Reading mutations in a minibinder for YbgC

The target is the acyl-CoA thioester hydrolase YbgC from Planctomycetota.

Target sequence: MATMSERPPTTCELIIRVRYAESDPMGYLHHSKYFEYFEMGRTELLRLAGFRYRDLEAAGVLFAVARIECRFKAPAYYDDKLTLTTKIERMTRARIDHSYLLKRDGAVLCEANSVLACIDRSGKLIPIPDEIFIHSEP

Starting binder sequence: HKDEFIIIEKDFDTNIIRVLAYVKDMDTGEKKYFSGTYKGKTKKEIKDSETFSEAFKYFLENQ

Every structure and outcome below reflects how a structure prediction model sees the interface, and none is a laboratory measurement.

What happens when the starting binder takes the loop mutations H1Y and F12S?

Prediction: Predicted affinity decreases sharply. Binder H1 only grazes the target, whereas F12 rests against target A64, A66, I119 and L125. With both changed, the model cannot place the binder reliably. Trading a large ring for a small polar serine beside this hydrophobic patch is the likelier cause, though the two mutations are not separated. The starting design remains the current lead.

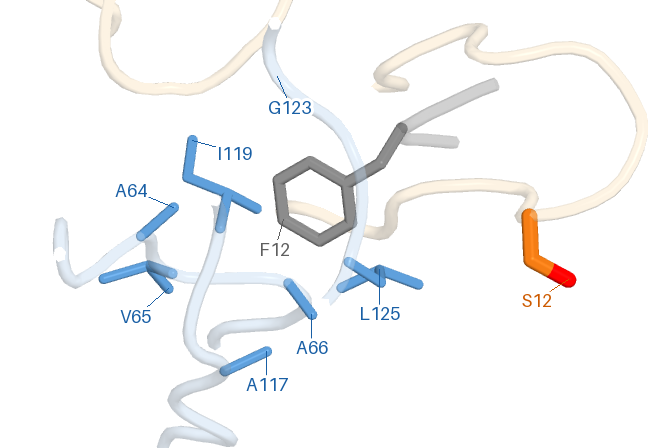
F12S is overlaid on the earlier pose, with the old side chain gray, the new one orange, and target residues including A64, A66, I119 and L125 blue. Here and below, any dashes link polar atoms that lie close in one sampled model; some don't hold up in repeat predictions, and the text doesn't count them.

How does the binder fare with F56S and L60S in its second helix?

Prediction: The pair is computed to be highly unfavorable. Binder F56 lies against target H31 and F35, while L60 has no consistent partner, and the variant has no dependable pose. The serines may remove useful nonpolar packing or weaken the helix itself. Neither is kept.

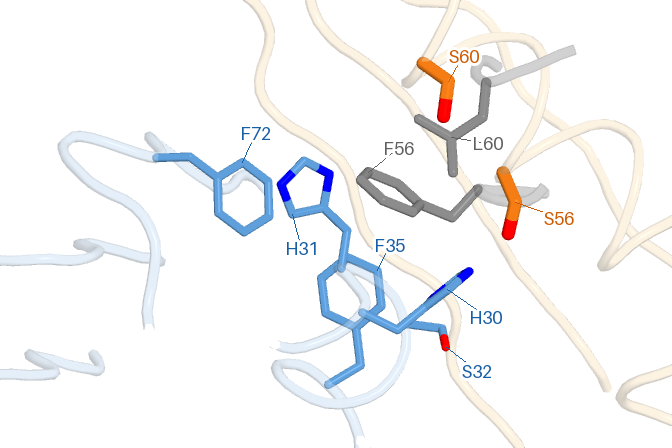
F56S and L60S appear with target H30, H31, S32, F35 and F72.

What does E9I do in the binder's first strand?

Prediction: Predicted affinity decreases. Binder E9 lies along target R67 and forms a salt bridge with it. Isoleucine suits a strand but has no charge to offer the arginine, which may be why the binder's placement becomes uncertain. The current lead keeps E9.

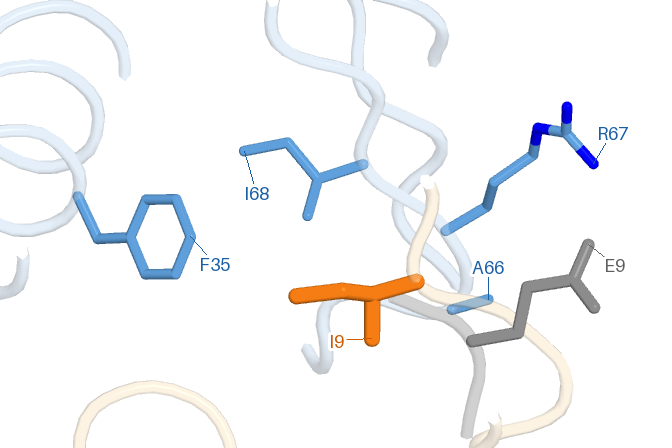
E9I is shown with target F35, A66, R67 and I68.

What is the effect of F5H on the same strand?

Prediction: Predicted affinity is essentially unchanged. Binder F5 covers target E69, C70 and R71. Histidine still lies against E69 and R71 and adds a hydrogen bond to E69, so a smaller, polar ring appears to be an even trade on this charged surface. The current lead stays as it is.

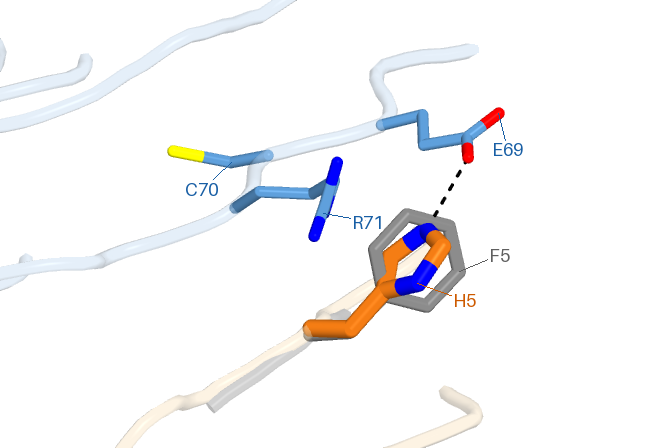
F5H sits beside target E69, C70 and R71.

What if E9M is combined with the loop mutation S49N?

Prediction: By the model, this variant is much less likely to bind. Binder S49 only brushes target E39, while E9 supplies the salt bridge to target R67. Methionine has reach but no charge, and no reliable pose emerges. The missing charge is a plausible cause, although S49N may contribute. Both mutations are dropped.

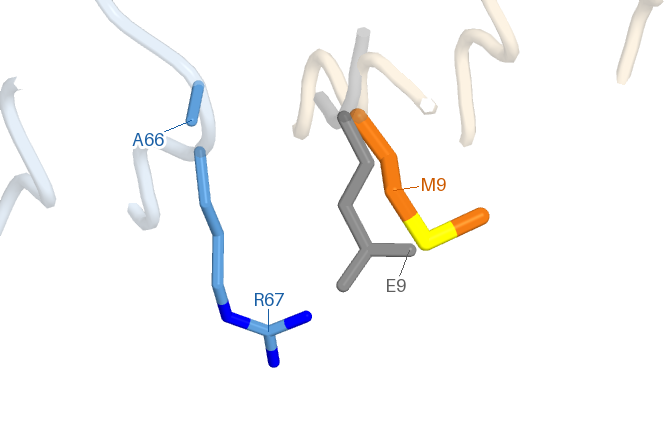
E9M is superimposed on the earlier pose near target A66 and R67.

How does an aromatic side chain, E9F, fare at that strand position?

Prediction: It is predicted to destabilize the complex greatly. A ring can in principle stack against arginine, but here the model finds no convincing arrangement for the binder. Phenylalanine seems a poor substitute for the charge pairing with target R67, and E9 stays.

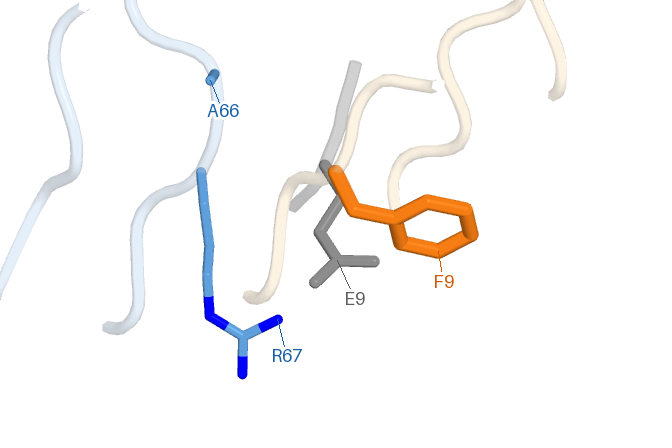
E9F is laid onto the earlier pose beside target A66 and R67.

What follows from K47Y in the binder's first helix together with F56W in its second?

Prediction: Predicted affinity increases greatly. Binder K47 has no steady partner, but Y47 settles against target S32 and F35. At binder position 56, phenylalanine touches target H31 and F35, whereas the larger tryptophan meets H31, Y34 and F72. The binder shifts, bringing its D3 against target K73, its F59 against target F72, and its K43 into a salt bridge with target E39.

Broad rings probably fit this aromatic part of the target well, though neither mutation can be credited alone. Both are carried forward in what is now the current lead.

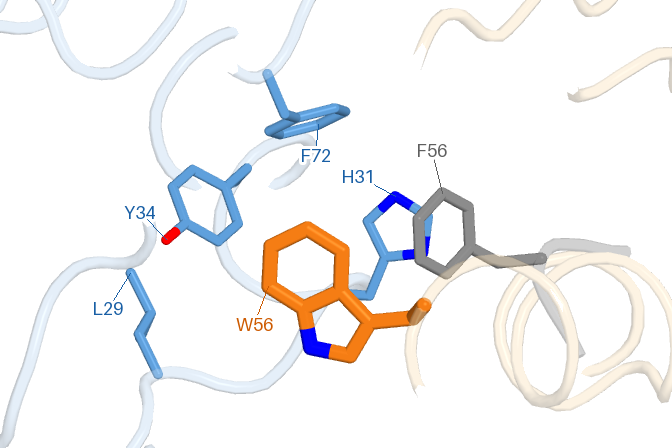
F56W is shown with target L29, H31, Y34 and F72, with the old binder laid onto the new pose.

What do I7T in the first strand and L60V in the second helix do to this lead?

Prediction: Together they are computed to be strongly unfavorable. Binder T7 touches target E69 just as I7 does. Binder L60, however, now reaches target Y28 and P75, and the shorter valine does not. The pose moves, and the salt bridge from binder K43 to target E39 disappears. Lost reach at position 60 may be responsible, but I7T cannot be cleared. Neither is adopted.

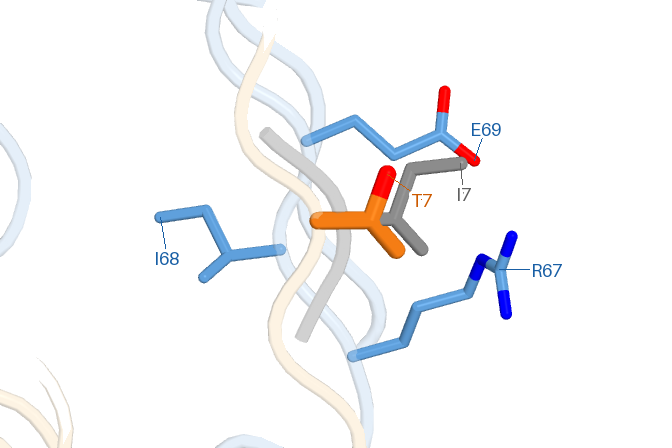
I7T lies alongside target R67, I68 and E69.

What happens with F5V alone?

Prediction: Predicted affinity decreases steeply. In the current lead, binder F5 leans on target R71, while valine makes only glancing contact with E69, C70 and R71. The binder repositions and gains a salt bridge from its D3 to target K73, but its Y47 leaves target S32 and F35, and its K43 leaves target E39. Since histidine is tolerated in the starting design, a flat ring with some reach may be what helps here. F5 is retained.

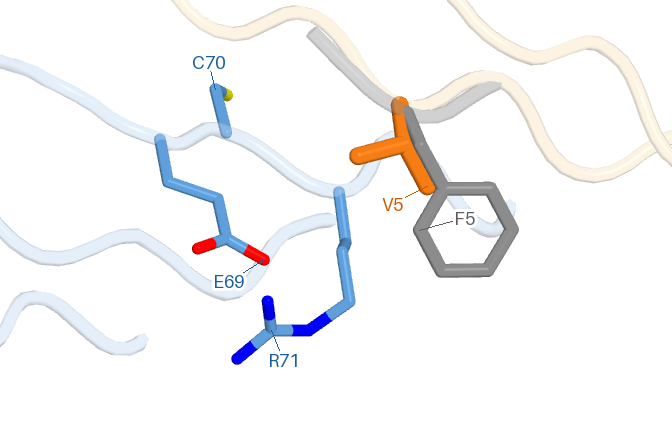
F5V is drawn with target E69, C70 and R71.

How does the binder respond to a pair of histidines, I7H and L60H?

Prediction: The model makes it far less likely to bind. Binder H7 keeps the contact with target E69, adds a hydrogen bond to it and touches R67. Binder H60 meets target Y28 and P75, as leucine does. These local contacts do not explain the result. Elsewhere, binder F59 and Q63 lose target P75, and binder E4 loses its hydrogen bond to target H31, which may signal a poorer overall fit. The current lead stands.

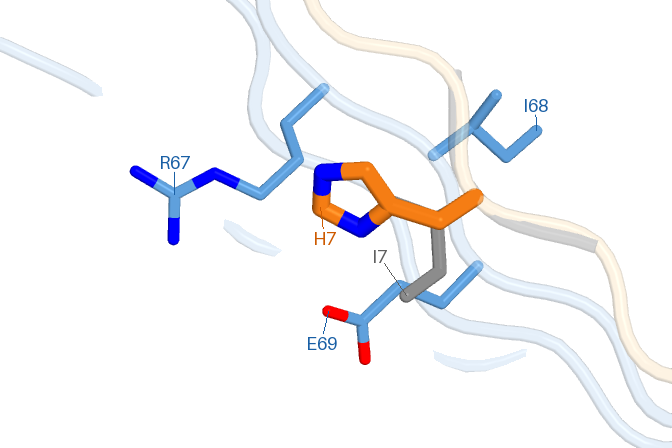
I7H appears next to target R67, I68 and E69.

What does E9Q, a swap of acid for amide, do?

Prediction: It is predicted to destabilize the complex severely. Glutamine is almost the same shape as glutamate but cannot form the salt bridge to target R67, and the model no longer settles on a pose. This is the clearest suggestion that the negative charge itself matters at binder position 9. The mutation is set aside.

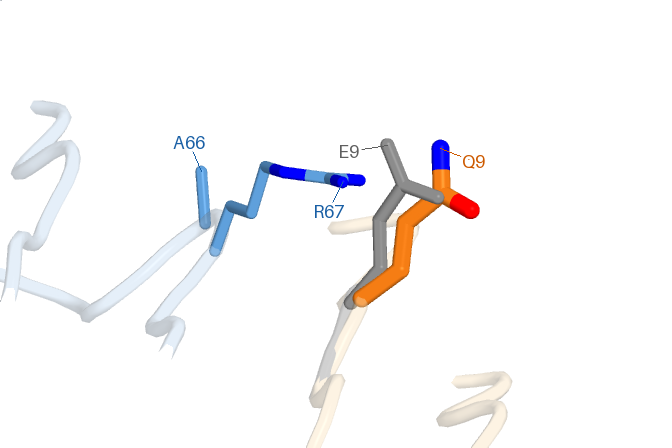
E9Q is overlaid on the earlier pose with target A66 and R67.

What if F5A is paired with Q63I at the binder's C terminus?

Prediction: There is a large decrease in predicted affinity. Binder A5 still touches target R71, but I63 gives up the contact that Q63 makes with target P75. In the shifted pose, binder K44 gains a salt bridge to target E57, while those from binder D3 to target R71 and binder K43 to target E39 break. Losing the ring may hurt as it does in F5V, though Q63I could share the blame. Neither goes forward.

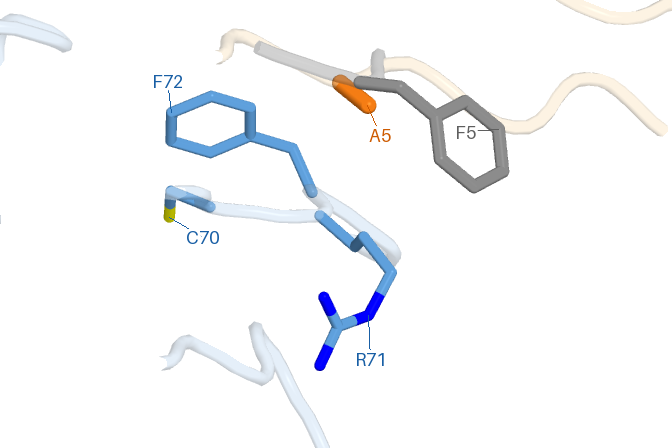
F5A is shown near target C70, R71 and F72.

How does E9I fare in combination with L60Y?

Prediction: The combination is computed to be very unfavorable. Binder I9 loses the salt bridge to target R67 and merely skims A66. Binder Y60 keeps leucine's contact with target Y28 but not with P75. E9I is already unfavorable by itself in the starting design, so it probably contributes, and the tyrosine's share is unknown. The current lead is unchanged.

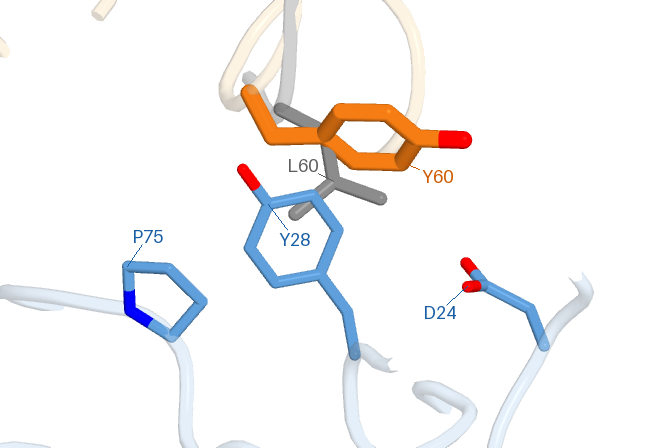
L60Y is drawn with target D24, Y28 and P75.

What is the effect of F59D in the second helix?

Prediction: Binding becomes much less likely, by the model. Binder F59 spreads across target F72, K73, A74 and P75, whereas aspartate makes no lasting contact. The pose shifts, and even binder F12, at the other end of the interface, loses target A117, I119 and L125. The ring at position 59 seems to help seat the whole binder, and it stays.

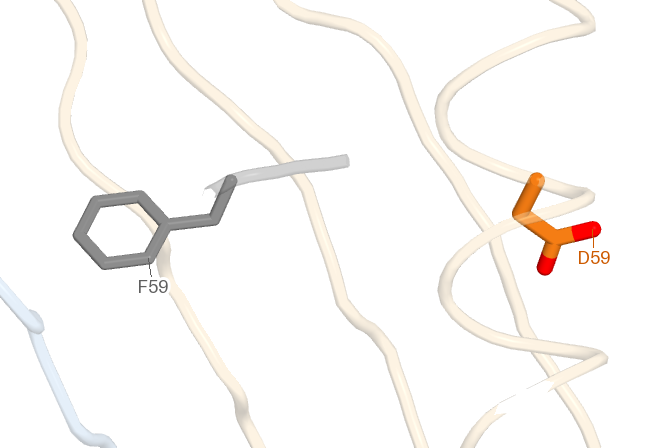
F59D is shown with the old binder laid onto the new pose and no target residue near enough to draw.

What happens when I8D puts a charge in the first strand?

Prediction: Predicted affinity holds about level. Binder I8 touches target F35 and I68 and makes a backbone hydrogen bond with I68. Aspartate loses F35 but preserves both interactions with I68, while binder K43 exchanges its salt bridge to target E39 for contact with V65. Backbone pairing may matter more than side chain identity at position 8. With no clear gain, the current lead keeps I8.

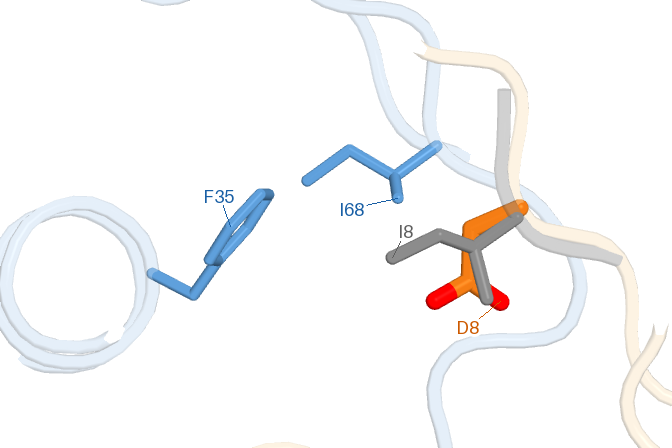
I8D appears with target F35 and I68.

What comes of F12A in the loop together with F52N in the second helix?

Prediction: The pair is predicted to destabilize the complex strongly. Binder F12 covers target A64, A66, A117, I119 and L125, and binder F52 sits against target H31 and F35. Without these rings, the binder has no well-defined placement. Lost hydrophobic packing is a reasonable explanation, although the cost cannot be divided between the sites. Both phenylalanines remain.

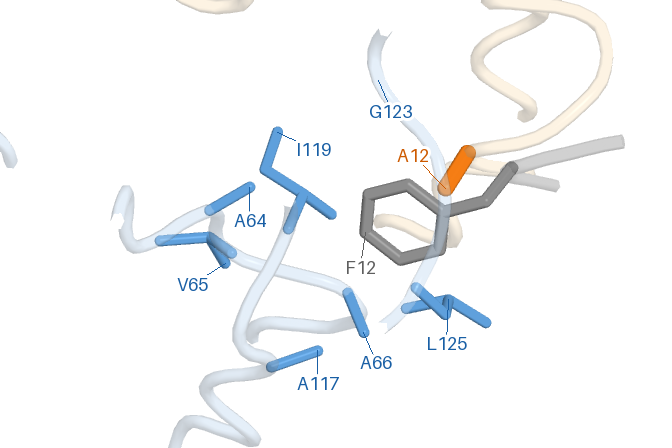
F12A is superimposed on the earlier pose among target residues including A64, A66, A117, I119 and L125.

How do F5W and F59Q act together?

Prediction: Predicted affinity decreases markedly. Binder W5 rests on target R71 as F5 does. Binder Q59 forms a hydrogen bond to the backbone of target F72 but lacks phenylalanine's broad contact from F72 through P75. As with F59D, the lost nonpolar surface may be the problem, though the bulkier W5 is not tested alone. The variant is not kept.

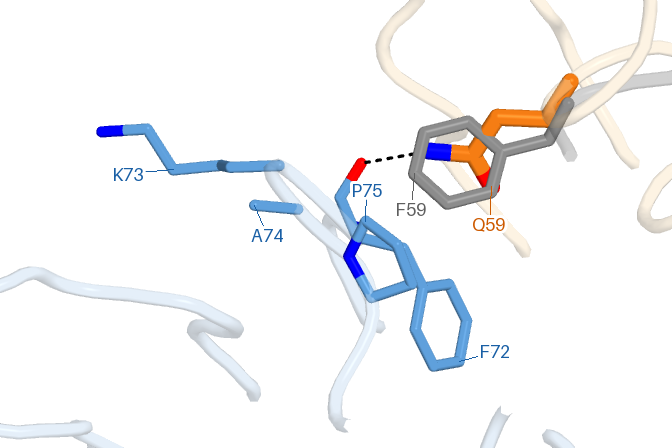
F59Q is shown beside target F72, K73, A74 and P75.

What does E4L do near the start of the first strand?

Prediction: Predicted affinity increases. Like E4, binder L4 lies against target F72 and pairs with its backbone, but it cannot make glutamate's hydrogen bond to target H31. Binder D48 now bonds to that histidine and touches target S32, which binder Y47 releases, and binder E9 packs against target R67. Leucine may be a better neighbor for the target's F72 ring, while H31 still has a polar partner. E4L joins the current lead.

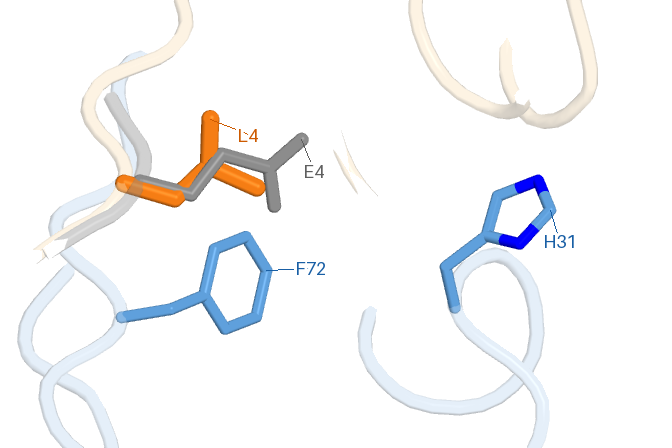
E4L is drawn with target H31 and F72.

What if L4F is made along with S53L in the second helix?

Prediction: The pair is computed to be unfavorable. Binder F4 keeps leucine's packing and backbone bond with target F72, and binder L53 presses on target H31, which serine scarcely reaches. Binder Y47 regains target S32, but binder D48 loses it, and binder I8 loses target F35. The added bulk may crowd this region, although the contacts do not single out either mutation. Neither is carried forward.

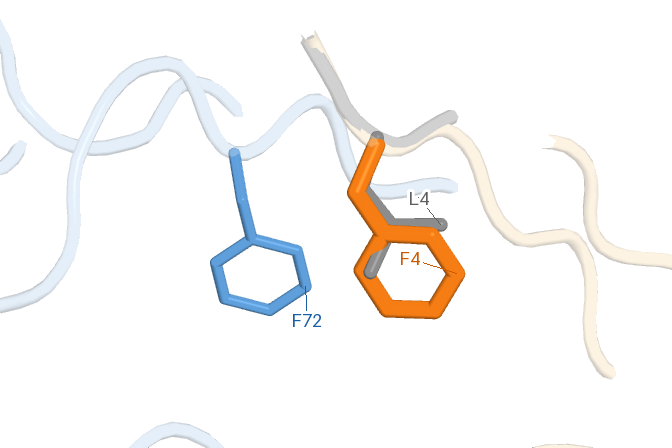
L4F appears beside target F72.

The best design overall carries E4L, K47Y and F56W. Its interface is modelled with confidence, and its predicted affinity is far higher than that of the starting binder.

Final binder sequence: HKDLFIIIEKDFDTNIIRVLAYVKDMDTGEKKYFSGTYKGKTKKEIYDSETFSEAWKYFLENQ

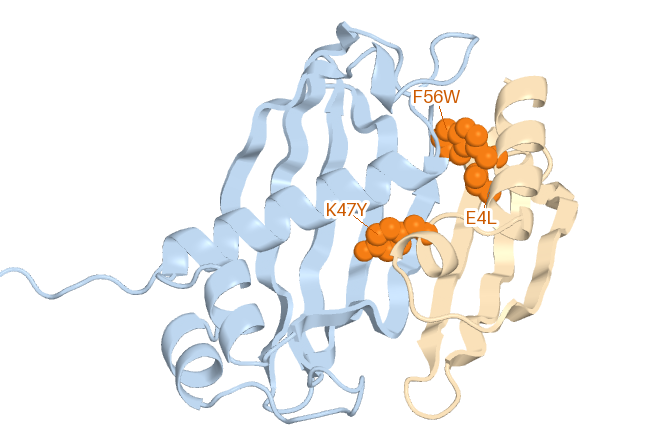
The whole final complex shows the target in pale blue and the binder in pale orange, with the side chains changed by E4L, K47Y and F56W as orange spheres.

Against this target, the predictions favor a binder strand whose backbone at positions 4, 6, 8 and 10 pairs with target F72, C70, I68 and A66. Along that strand, they favor leucine over glutamate at position 4, a modest ring at position 5 beside target R71, and a negatively charged glutamate at position 9 facing target R67. Position 8 is more forgiving and accepts aspartate as well as isoleucine.

Around the strand, the predictions favor large aromatic and nonpolar side chains. Binder F12 covers the hydrophobic patch around target A64, I119 and L125. Binder Y47, F52 and W56 together engage target H31, Y34, F35 and F72, with Y47 and W56 supported only as a pair. Binder F59 lies across target F72 through P75, and binder L60 reaches target Y28 and P75.

By the model, the clearest things to avoid are removing the charge at binder position 9, shrinking F5 to valine and replacing F59 with aspartate. Variants that put small or polar residues at 12, 52 or 56, or that replace L60, are also computed to be unfavorable, although each carries a second mutation. A new hydrogen bond or salt bridge is not enough to raise predicted affinity when established contacts are lost elsewhere.